# Mutating a minibinder against a tetratricopeptide repeat protein

The target was a tetratricopeptide repeat protein from Actinomycetota, possibly a single domain of it: MATGARVSGRGASWQDSFVTDSTLAARDWDPGRHGATAAGPDEGPYEWFVLARVHLVEGRARDAADLFSRVVTADPSSRSAWEGLARARFDSADYDLAAEAFGHLADLAPDDDYAHFGLGLSLWRLRRFAEARDHLGMALAMRPDRADYASALGQVKATLAARRHAGLPPDGQPGDVVPGVFE

The starting design was a 63-residue minibinder: MPFDPIEALRQAFEAFLREIEEGPDYFDNPDDPERREERRREIAREALEEFLEQVRAIFRRAQ

This is the structural model for those sequences.
């Protein structure tokens, strides 16, 4: 199967952002390591970030998102914290909130291909297919070597073409009904 | 120029196949392959619903 050769080759910025200490476990927490912060004497943004990464790796995406949201509140310019929050929200299927976080990351770092890729995937799950195509296209333009970016773009283009041939609008909606149109 | 429902059905099915082969779950978690498989099933279910919406629209338009 072709998918078995490079299954862990997702987003370079995602991997780069979380490579710093993949062996750190939340169970090794030491209260003396973090200094006093705006979050009070028990915890600080560094400890929240470390714990959030552990939760995310272990599949506890909502717990990770809660901690990452505290980190971005304390440090709104942290690219790695916004990326962590966005990924955690995506893994929780909170696609509206994931799109918000990936969008903020793209504002902080407009040349971040991973931010556009994650935003495009989130918009796709929200059935905002034309916007998804645009952001996936930007990600691919930045990293034309990424086969997964090309595959995602190809998939959303096929959906748009099929919807056009079917006579549907380019975007779908959850339930395909706009609030207030139901009369 | 006339609406071609067979071509529309072909396009709908091709889009469906593309989505289930490499679904939109591109965020790998190598530590949890069972969770990855579960998400691919969820993506396939959503892809089927999008396909059926397209098919229903094709039949409405062919009337």
């Amino acid at each position: 199967m072709a998918t078995g050769a490079r299954v862990s080759g997702r987003g370079a910025s995602w991997q780069d952002s979380f490579v710093t200490d993949s062996t750190l476990a939340a169970r090794d927490w030491d209260p003396g390591r973090h200094g006093a912060t705006a979050a009070g004497p028990d915890e600080g943004p560094y400890e929240w970030f470390v714990l959030a990464r552990v939760h995310l790796v272990e599949g506890r995406a909502r717990d990770a998102a809660d901690l990452f949201s505290r980190v971005v509140t304390a440090d709104p310019s942290s690219r790695s914290a916004w990326e962590g929050l966005a990924r955690a929200r995506f893994d929780s299927a909170d696609y509206d909130l994931a799109a918000e976080a990936f969008g903020h990351l793209a504002d902080l770092a407009p040349d971040d291909d991973y931010a556009h890729f994650g935003l495009g995937l989130s918009l796709w799950r929200l059935r905002r297919f034309a916007e998804a195509r645009d952001h996936l296209g930007m990600a691919l333009a930045m990293r034309p070597d990424r086969a997964d970016y090309a595959s995602a773009l190809g998939q959303v283009k096929a959906t748009l073409a099929a919807r056009r041939h079917a006579g549907l609008p380019p975007d779908g909606q959850p339930g395909d009904v706009v609030p207030g149109v139901f009369e | 120029m006339p609406f071609d429902p067979i071509e529309a059905l072909r396009q709908a099915f091709e889009a469906f196949l593309r989505e289930i082969e490499e679904g939109p779950d591109y965020f790998d978690n190598p530590d949890d392959p069972e969770r990855r498989e579960e998400r691919r099933r969820e993506i396939a279910r959503e892809a089927l619903e999008e396909f059926l919406e397209q098919v229903r629209a094709i039949f409405r338009r062919a009337q």

The site was mostly helical. The binder's first helix lay along the target from Gln155 to His165, and the loop after it reached a patch around the target's Phe90, Phe102, Tyr114 and Leu121. The binder's second helix ran past the target's Arg125, Arg127 and Arg163 and ended near Ala166 and Leu168.

Every structure here, and every gain, loss or tie in binding, came from computation rather than measurement. Each variant was built on and compared with the template, meaning the best design up to that point.

## The tip of helix 2 and the loop

The first variant changed isoleucine 58 to asparagine, and predicted binding was greatly reduced. Near the end of helix 2, Ile58 had rested against the target's Ala166. With asparagine, the binder could not be placed reliably. A polar amide is probably a poor partner for alanine's methyl group.

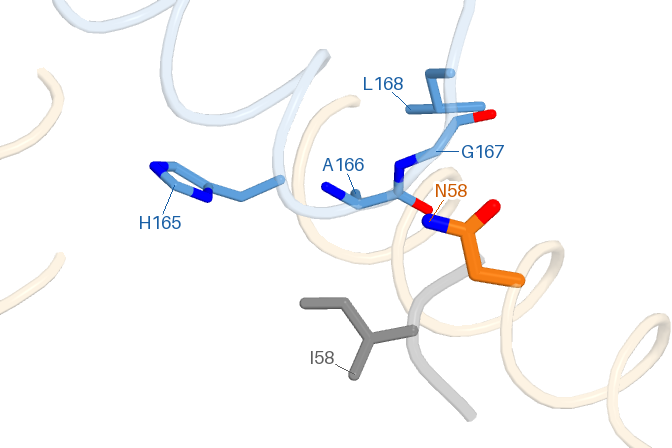
Isoleucine 58 to asparagine, overlaid on the template's pose near the target's Ala166 and Leu168, with the old side chain gray, the new one orange and target residues blue. Here and below, any dashes link polar atoms that lie close in one sampled model; the text follows the consensus of the predictions, so the two can differ.

Next door, mutating alanine 57 to leucine also cut predicted affinity sharply. Ala57 had touched the target's Leu168, and the variant had no dependable binding mode. Leucine could in principle add hydrophobic contact, but its shape may have suited this spot less well than a simple methyl group.

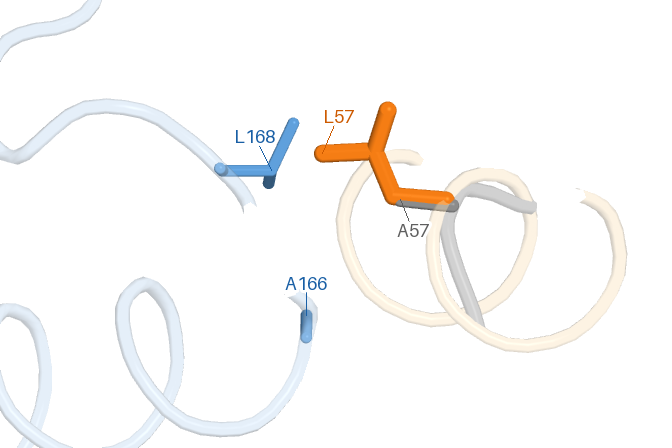
Alanine 57 to leucine, overlaid on the template's pose beside the target's Ala166 and Leu168.

A variant combining phenylalanine 27 to histidine with alanine 57 to tyrosine was predicted to bind far more weakly. Phe27, in the loop, had nestled among the target's Arg87, Phe90, Phe102, Tyr114 and Leu121. The binder now shifted, and the more polar His27 only grazed the target's Ser13 and Gln15, while Tyr57 still met Leu168. Leaving that largely aromatic pocket was a plausible cause, although the two mutations could not be separated.

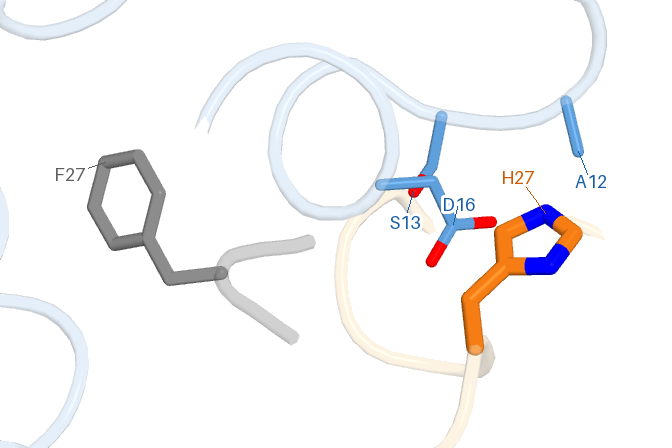
Phenylalanine 27 to histidine, with the old binder overlaid on the new pose near the target's Ala12, Ser13 and Asp16.

With glutamate 19 to tyrosine and alanine 57 to phenylalanine, predicted affinity decreased. Both rings kept their predecessors' partners, Tyr19 in helix 1 against the target's Trp124 and Phe57 against Leu168, so a large residue could be accommodated at 57. In the loop, Phe27 picked up the target's Gly118, but Pro24 lost Trp124 and Asp28 came close to the target's like-charged Asp91. Those knock-on changes may have contributed.

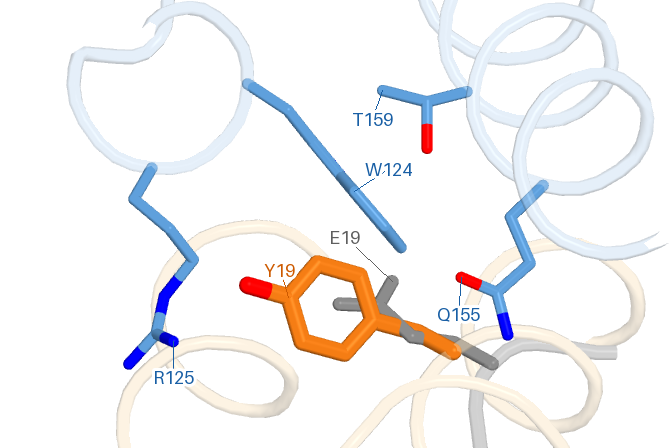
Glutamate 19 to tyrosine, with the target's Trp124, Arg125, Gln155 and Thr159.

Pairing phenylalanine 27 to leucine with arginine 61 to asparagine reduced predicted binding severely, and the binder's position became uncertain. The mutations removed both the ring from the pocket and the long side chain at the tip of helix 2, where Arg61 had hydrogen-bonded to the backbone of the target's His165 and touched Gly167. Either loss could have mattered.

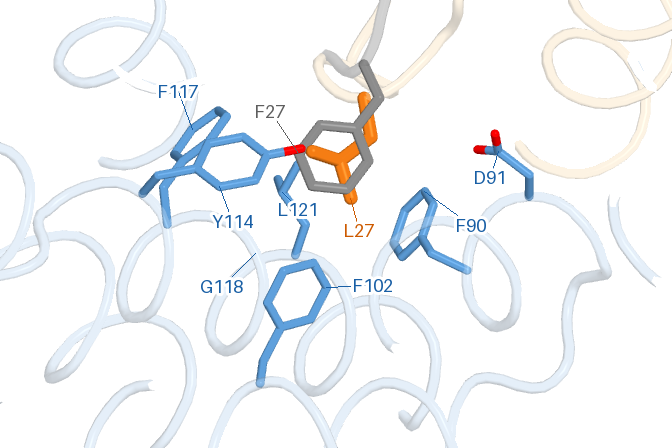
Phenylalanine 27 to leucine, among target residues including Phe90, Phe102, Tyr114 and Leu121.

Phenylalanine 27 to isoleucine, on its own, caused a large drop in predicted affinity. No trustworthy complex emerged. Isoleucine is hydrophobic too, so the pocket seemed to need something more specific, probably the reach and flat face of a phenyl ring.

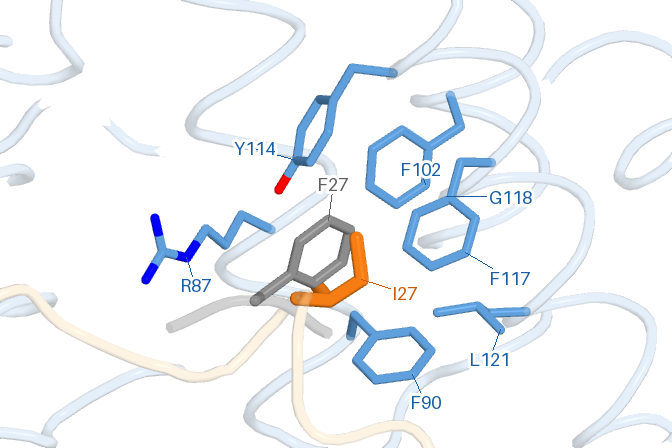
Phenylalanine 27 to isoleucine, among target residues including Arg87, Phe90, Phe102 and Tyr114.

## Helix 2 opposite Arg127 and Arg163

The next variant changed phenylalanine 3 to tyrosine and glutamate 50 to tryptophan, and it was predicted to bind much more weakly. Phe3, near the N-terminus, had merely brushed the target's His165. Glu50 had formed salt bridges with the target's Arg127 and Arg163 and lain against Phe129 and Thr159. Replacing that charge with a bulky neutral ring was the likelier culprit, but the variant's pose was too uncertain to show what happened.

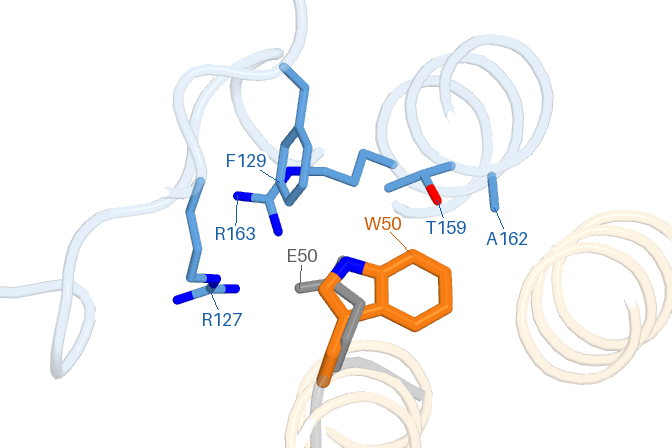
Glutamate 50 to tryptophan, overlaid on the template's pose near the target's Arg127, Phe129 and Arg163.

One turn along the helix, glutamate 53 to isoleucine improved predicted binding. Glu53 had paired with the same arginines and touched Leu168, but it also sat near the target's negatively charged Asp176. Ile53 gave up those contacts and leaned on Asp176 and Val178 instead. With Glu50 still serving the arginines, relief from repulsion and new nonpolar contact may have outweighed the lost salt bridges. This variant became the template.

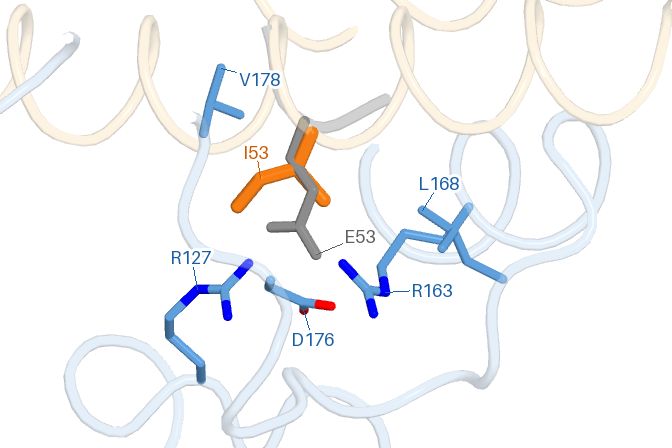
Glutamate 53 to isoleucine, with the target's Arg127, Arg163, Leu168, Asp176 and Val178.

## From the loop along helix 2

Predicted binding was essentially unchanged when aspartate 31 was mutated to arginine. This loop position had made no consistent contact, and Arg31 formed a salt bridge with the target's Glu58. Exposed ion pairs often add little because water competes for both charges, which may have applied here. The mutation was not kept.

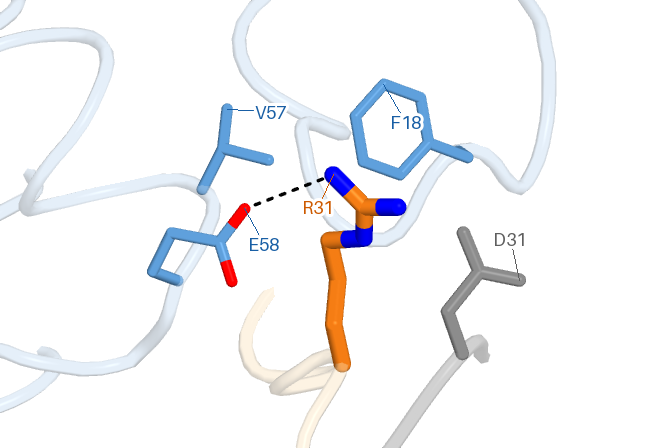
Aspartate 31 to arginine, with the target's Phe18, Val57 and Glu58.

Arginine 56 to lysine left predicted affinity about the same and was also set aside. From helix 2, Arg56 had hydrogen-bonded to the backbone of the target's Asp176 and Val177 and rested on Val178, whereas Lys56 just skimmed Val177. Those bonds to a stretch near the target's C-terminus apparently contributed little.

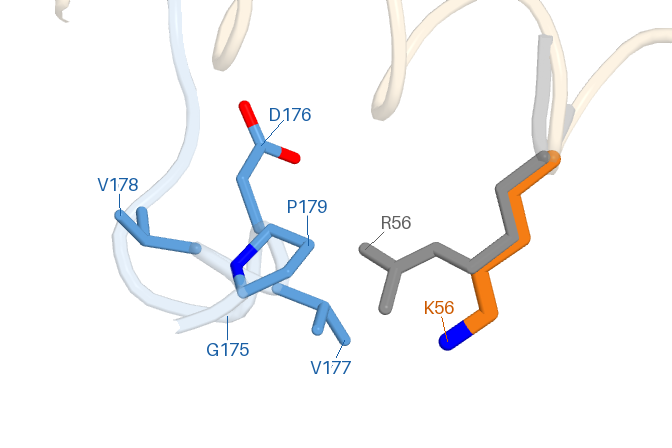
Arginine 56 to lysine, beside the target's Asp176, Val177 and Val178.

Changing glutamine 54 to tryptophan reduced predicted binding drastically. Gln54 had fitted against the target's Ala162 and Arg163, and the variant found no convincing position. The rigid indole was probably too bulky for a place where helix met helix.

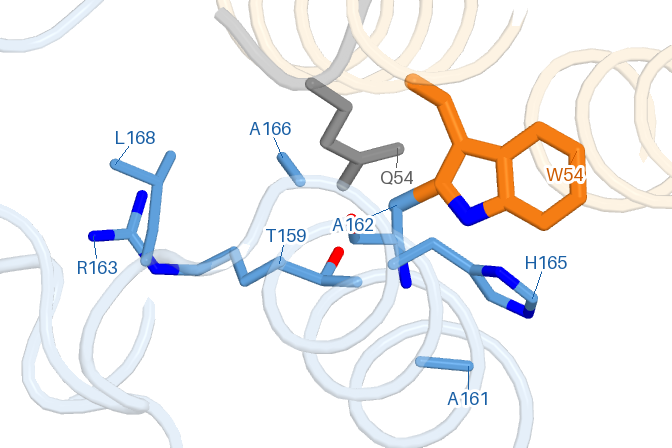
Glutamine 54 to tryptophan, near target residues including Ala162, Arg163 and Ala166.

A variant carrying phenylalanine 3 to leucine and arginine 61 to leucine was predicted to bind more weakly. Leu3 lost the faint touch on the target's His165. Arg61, which in this template only skirted the target from Arg164 to Gly167, gave way to a leucine lying against Ala166. These small contact changes did not explain the decline.

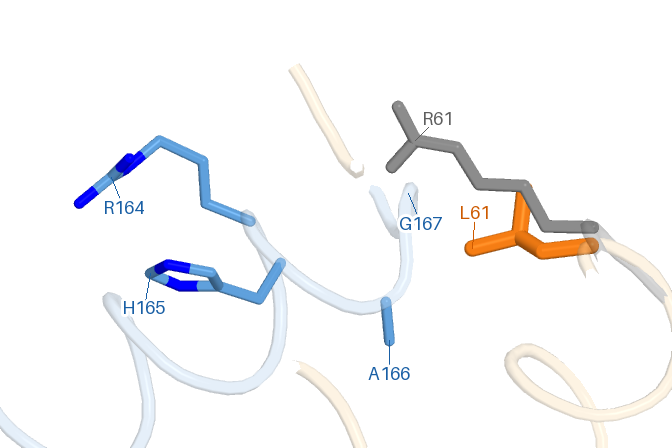
Arginine 61 to leucine, beside the target's Arg164, His165, Ala166 and Gly167.

With glutamate 50 to aspartate, predicted affinity decreased steeply. Asp50 kept the salt bridges to the target's Arg127 and Arg163 and the contact with Phe129, but no longer reached Thr159. Elsewhere, Ile53 gained the target's Leu168 and Arg18 lost Gln155. Charge alone was evidently not enough. The shorter side chain may have forced the binder to settle differently, and aspartate is also less favorable in a helix.

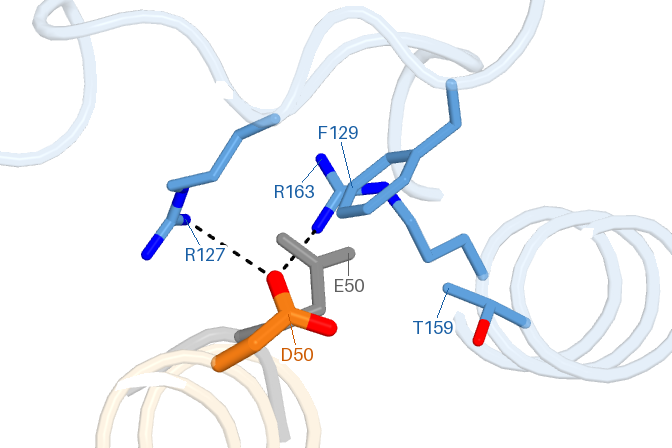
Glutamate 50 to aspartate, with the target's Arg127, Phe129, Thr159 and Arg163.

Earlier in helix 2, arginine 45 to isoleucine made no real difference to predicted binding. Arg45 had lain against the target's Phe182, and Ile45 had no lasting partner. That contact, with the target's penultimate residue, seemed dispensable. The template stayed as it was.

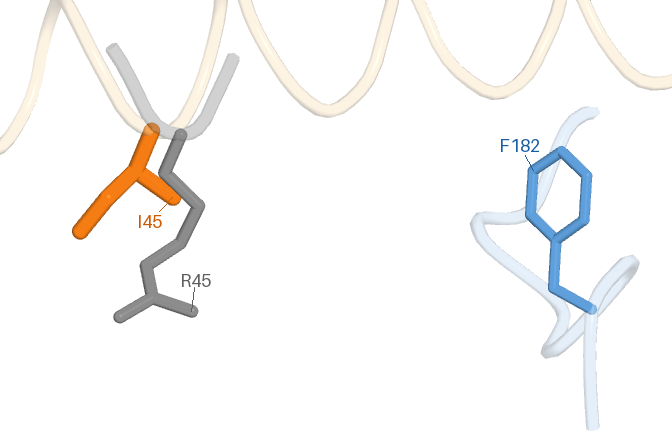
Arginine 45 to isoleucine, with the target's Phe182.

Mutating isoleucine 58 to glutamate gave a variant predicted to bind far more weakly. As with asparagine, the contact with the target's Ala166 gave way to an unresolved binding mode. Together, the two results suggested that this position needed a nonpolar side chain.

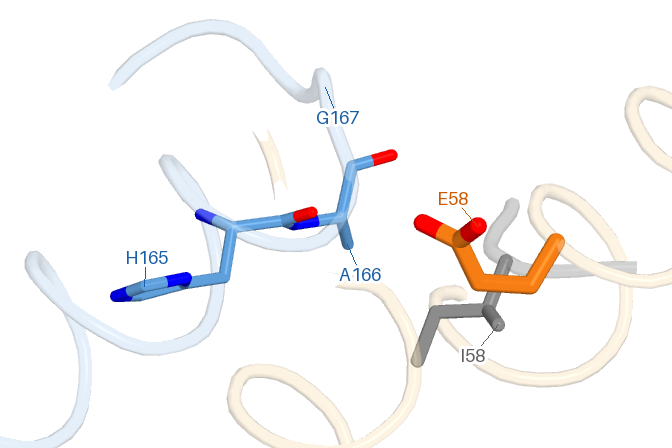
Isoleucine 58 to glutamate, overlaid on the template's pose near the target's His165, Ala166 and Gly167.

## Helix 1 and the adjoining loop

Alanine 8 to leucine, together with phenylalanine 27 to valine, greatly reduced predicted binding. Ala8 in helix 1 had touched the target's His165, while Phe27 had filled its pocket and made a backbone hydrogen bond to Arg87. The variant could not be positioned with any certainty. Given the isoleucine result, the still smaller valine could have accounted for this, leaving the effect of Leu8 unknown.

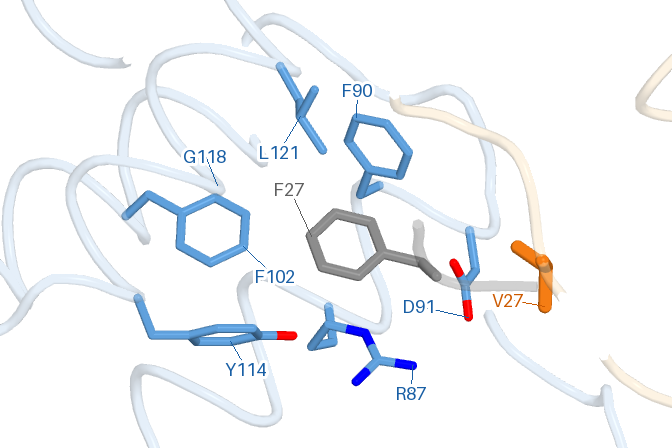
Phenylalanine 27 to valine, overlaid on the template's pose among target residues including Phe90, Phe102 and Tyr114.

Predicted affinity increased with glutamate 19 to methionine and aspartate 25 to asparagine. Met19 kept the contact with the target's Trp124 and added Gln155. In the loop, Asp25 had lacked a steady partner, but Asn25 settled against the target's Leu121 and Ala152 and hydrogen-bonded to Gln155. The backbone of Gly23 also bonded to Gln155, while Tyr26 let go of the target's Phe117, Leu121 and Asp148. Neutral side chains may have been easier to bury here than carboxylates, though neither mutation was tested alone. Both were carried into the template.

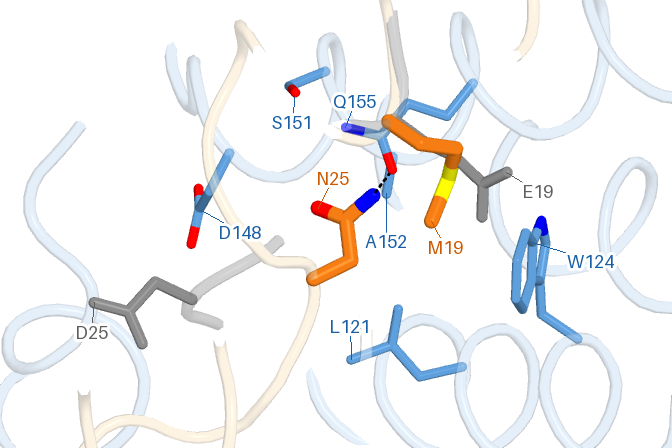
Glutamate 19 to methionine and aspartate 25 to asparagine, with the old binder overlaid on the new pose near the target's Leu121, Trp124, Ala152 and Gln155.

When alanine 15 was changed to asparagine, predicted binding was reduced. Ala15 in helix 1 had faced the target's Ala158. Asn15 instead met Thr159 and Ala162, with a hydrogen bond to Thr159. That bond probably did not repay the cost of burying an amide and losing the close fit between alanines.

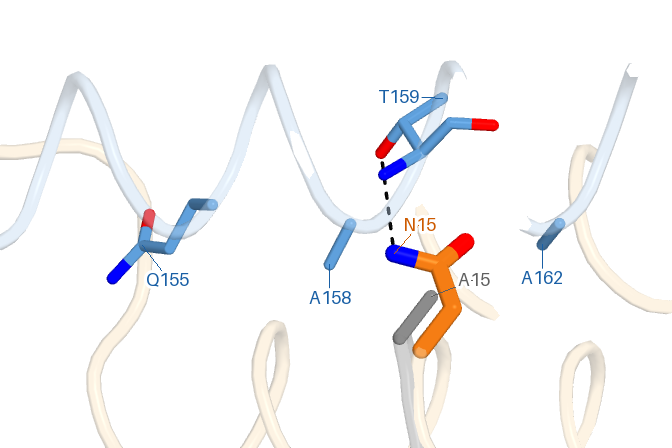
Alanine 15 to asparagine, with the target's Gln155, Ala158, Thr159 and Ala162.

## The design and its interface

The best design overall carried glutamate 19 to methionine, aspartate 25 to asparagine and glutamate 53 to isoleucine. It was predicted to bind more tightly than the starting design, with a confidently modelled interface.

Its sequence was: MPFDPIEALRQAFEAFLRMIEEGPNYFDNPDDPERREERRREIAREALEEFLIQVRAIFRRAQ

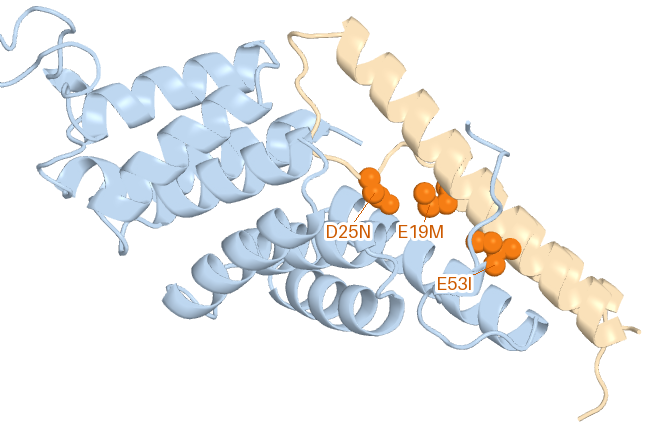
The final complex, with the target pale blue, the binder pale orange and the side chains that differ from the start as orange spheres.

The predictions favored a binder anchored by its loop and second helix. The target's aromatic pocket wanted phenylalanine at binder position 27, and Arg127 and Arg163 wanted the charge and length of glutamate at 50. Further along, the preferred residues were glutamine at 54 against the target's Ala162, alanine at 57 against Leu168 and nonpolar isoleucine at 58 against Ala166.

Predicted gains came from replacing acids with neutral residues: isoleucine at 53 beside the target's Asp176, and methionine at 19 together with asparagine at 25 around Gln155. Alanine was favored at 15, while positions 31, 45 and 56 tolerated the changes tried.

The predictions argued against aliphatic substitutes for Phe27, a shorter acid at 50, tryptophan at 54, leucine at 57 and polar side chains at 58. They also suggested that a new salt bridge or hydrogen bond was not, by itself, a reason to keep a mutation.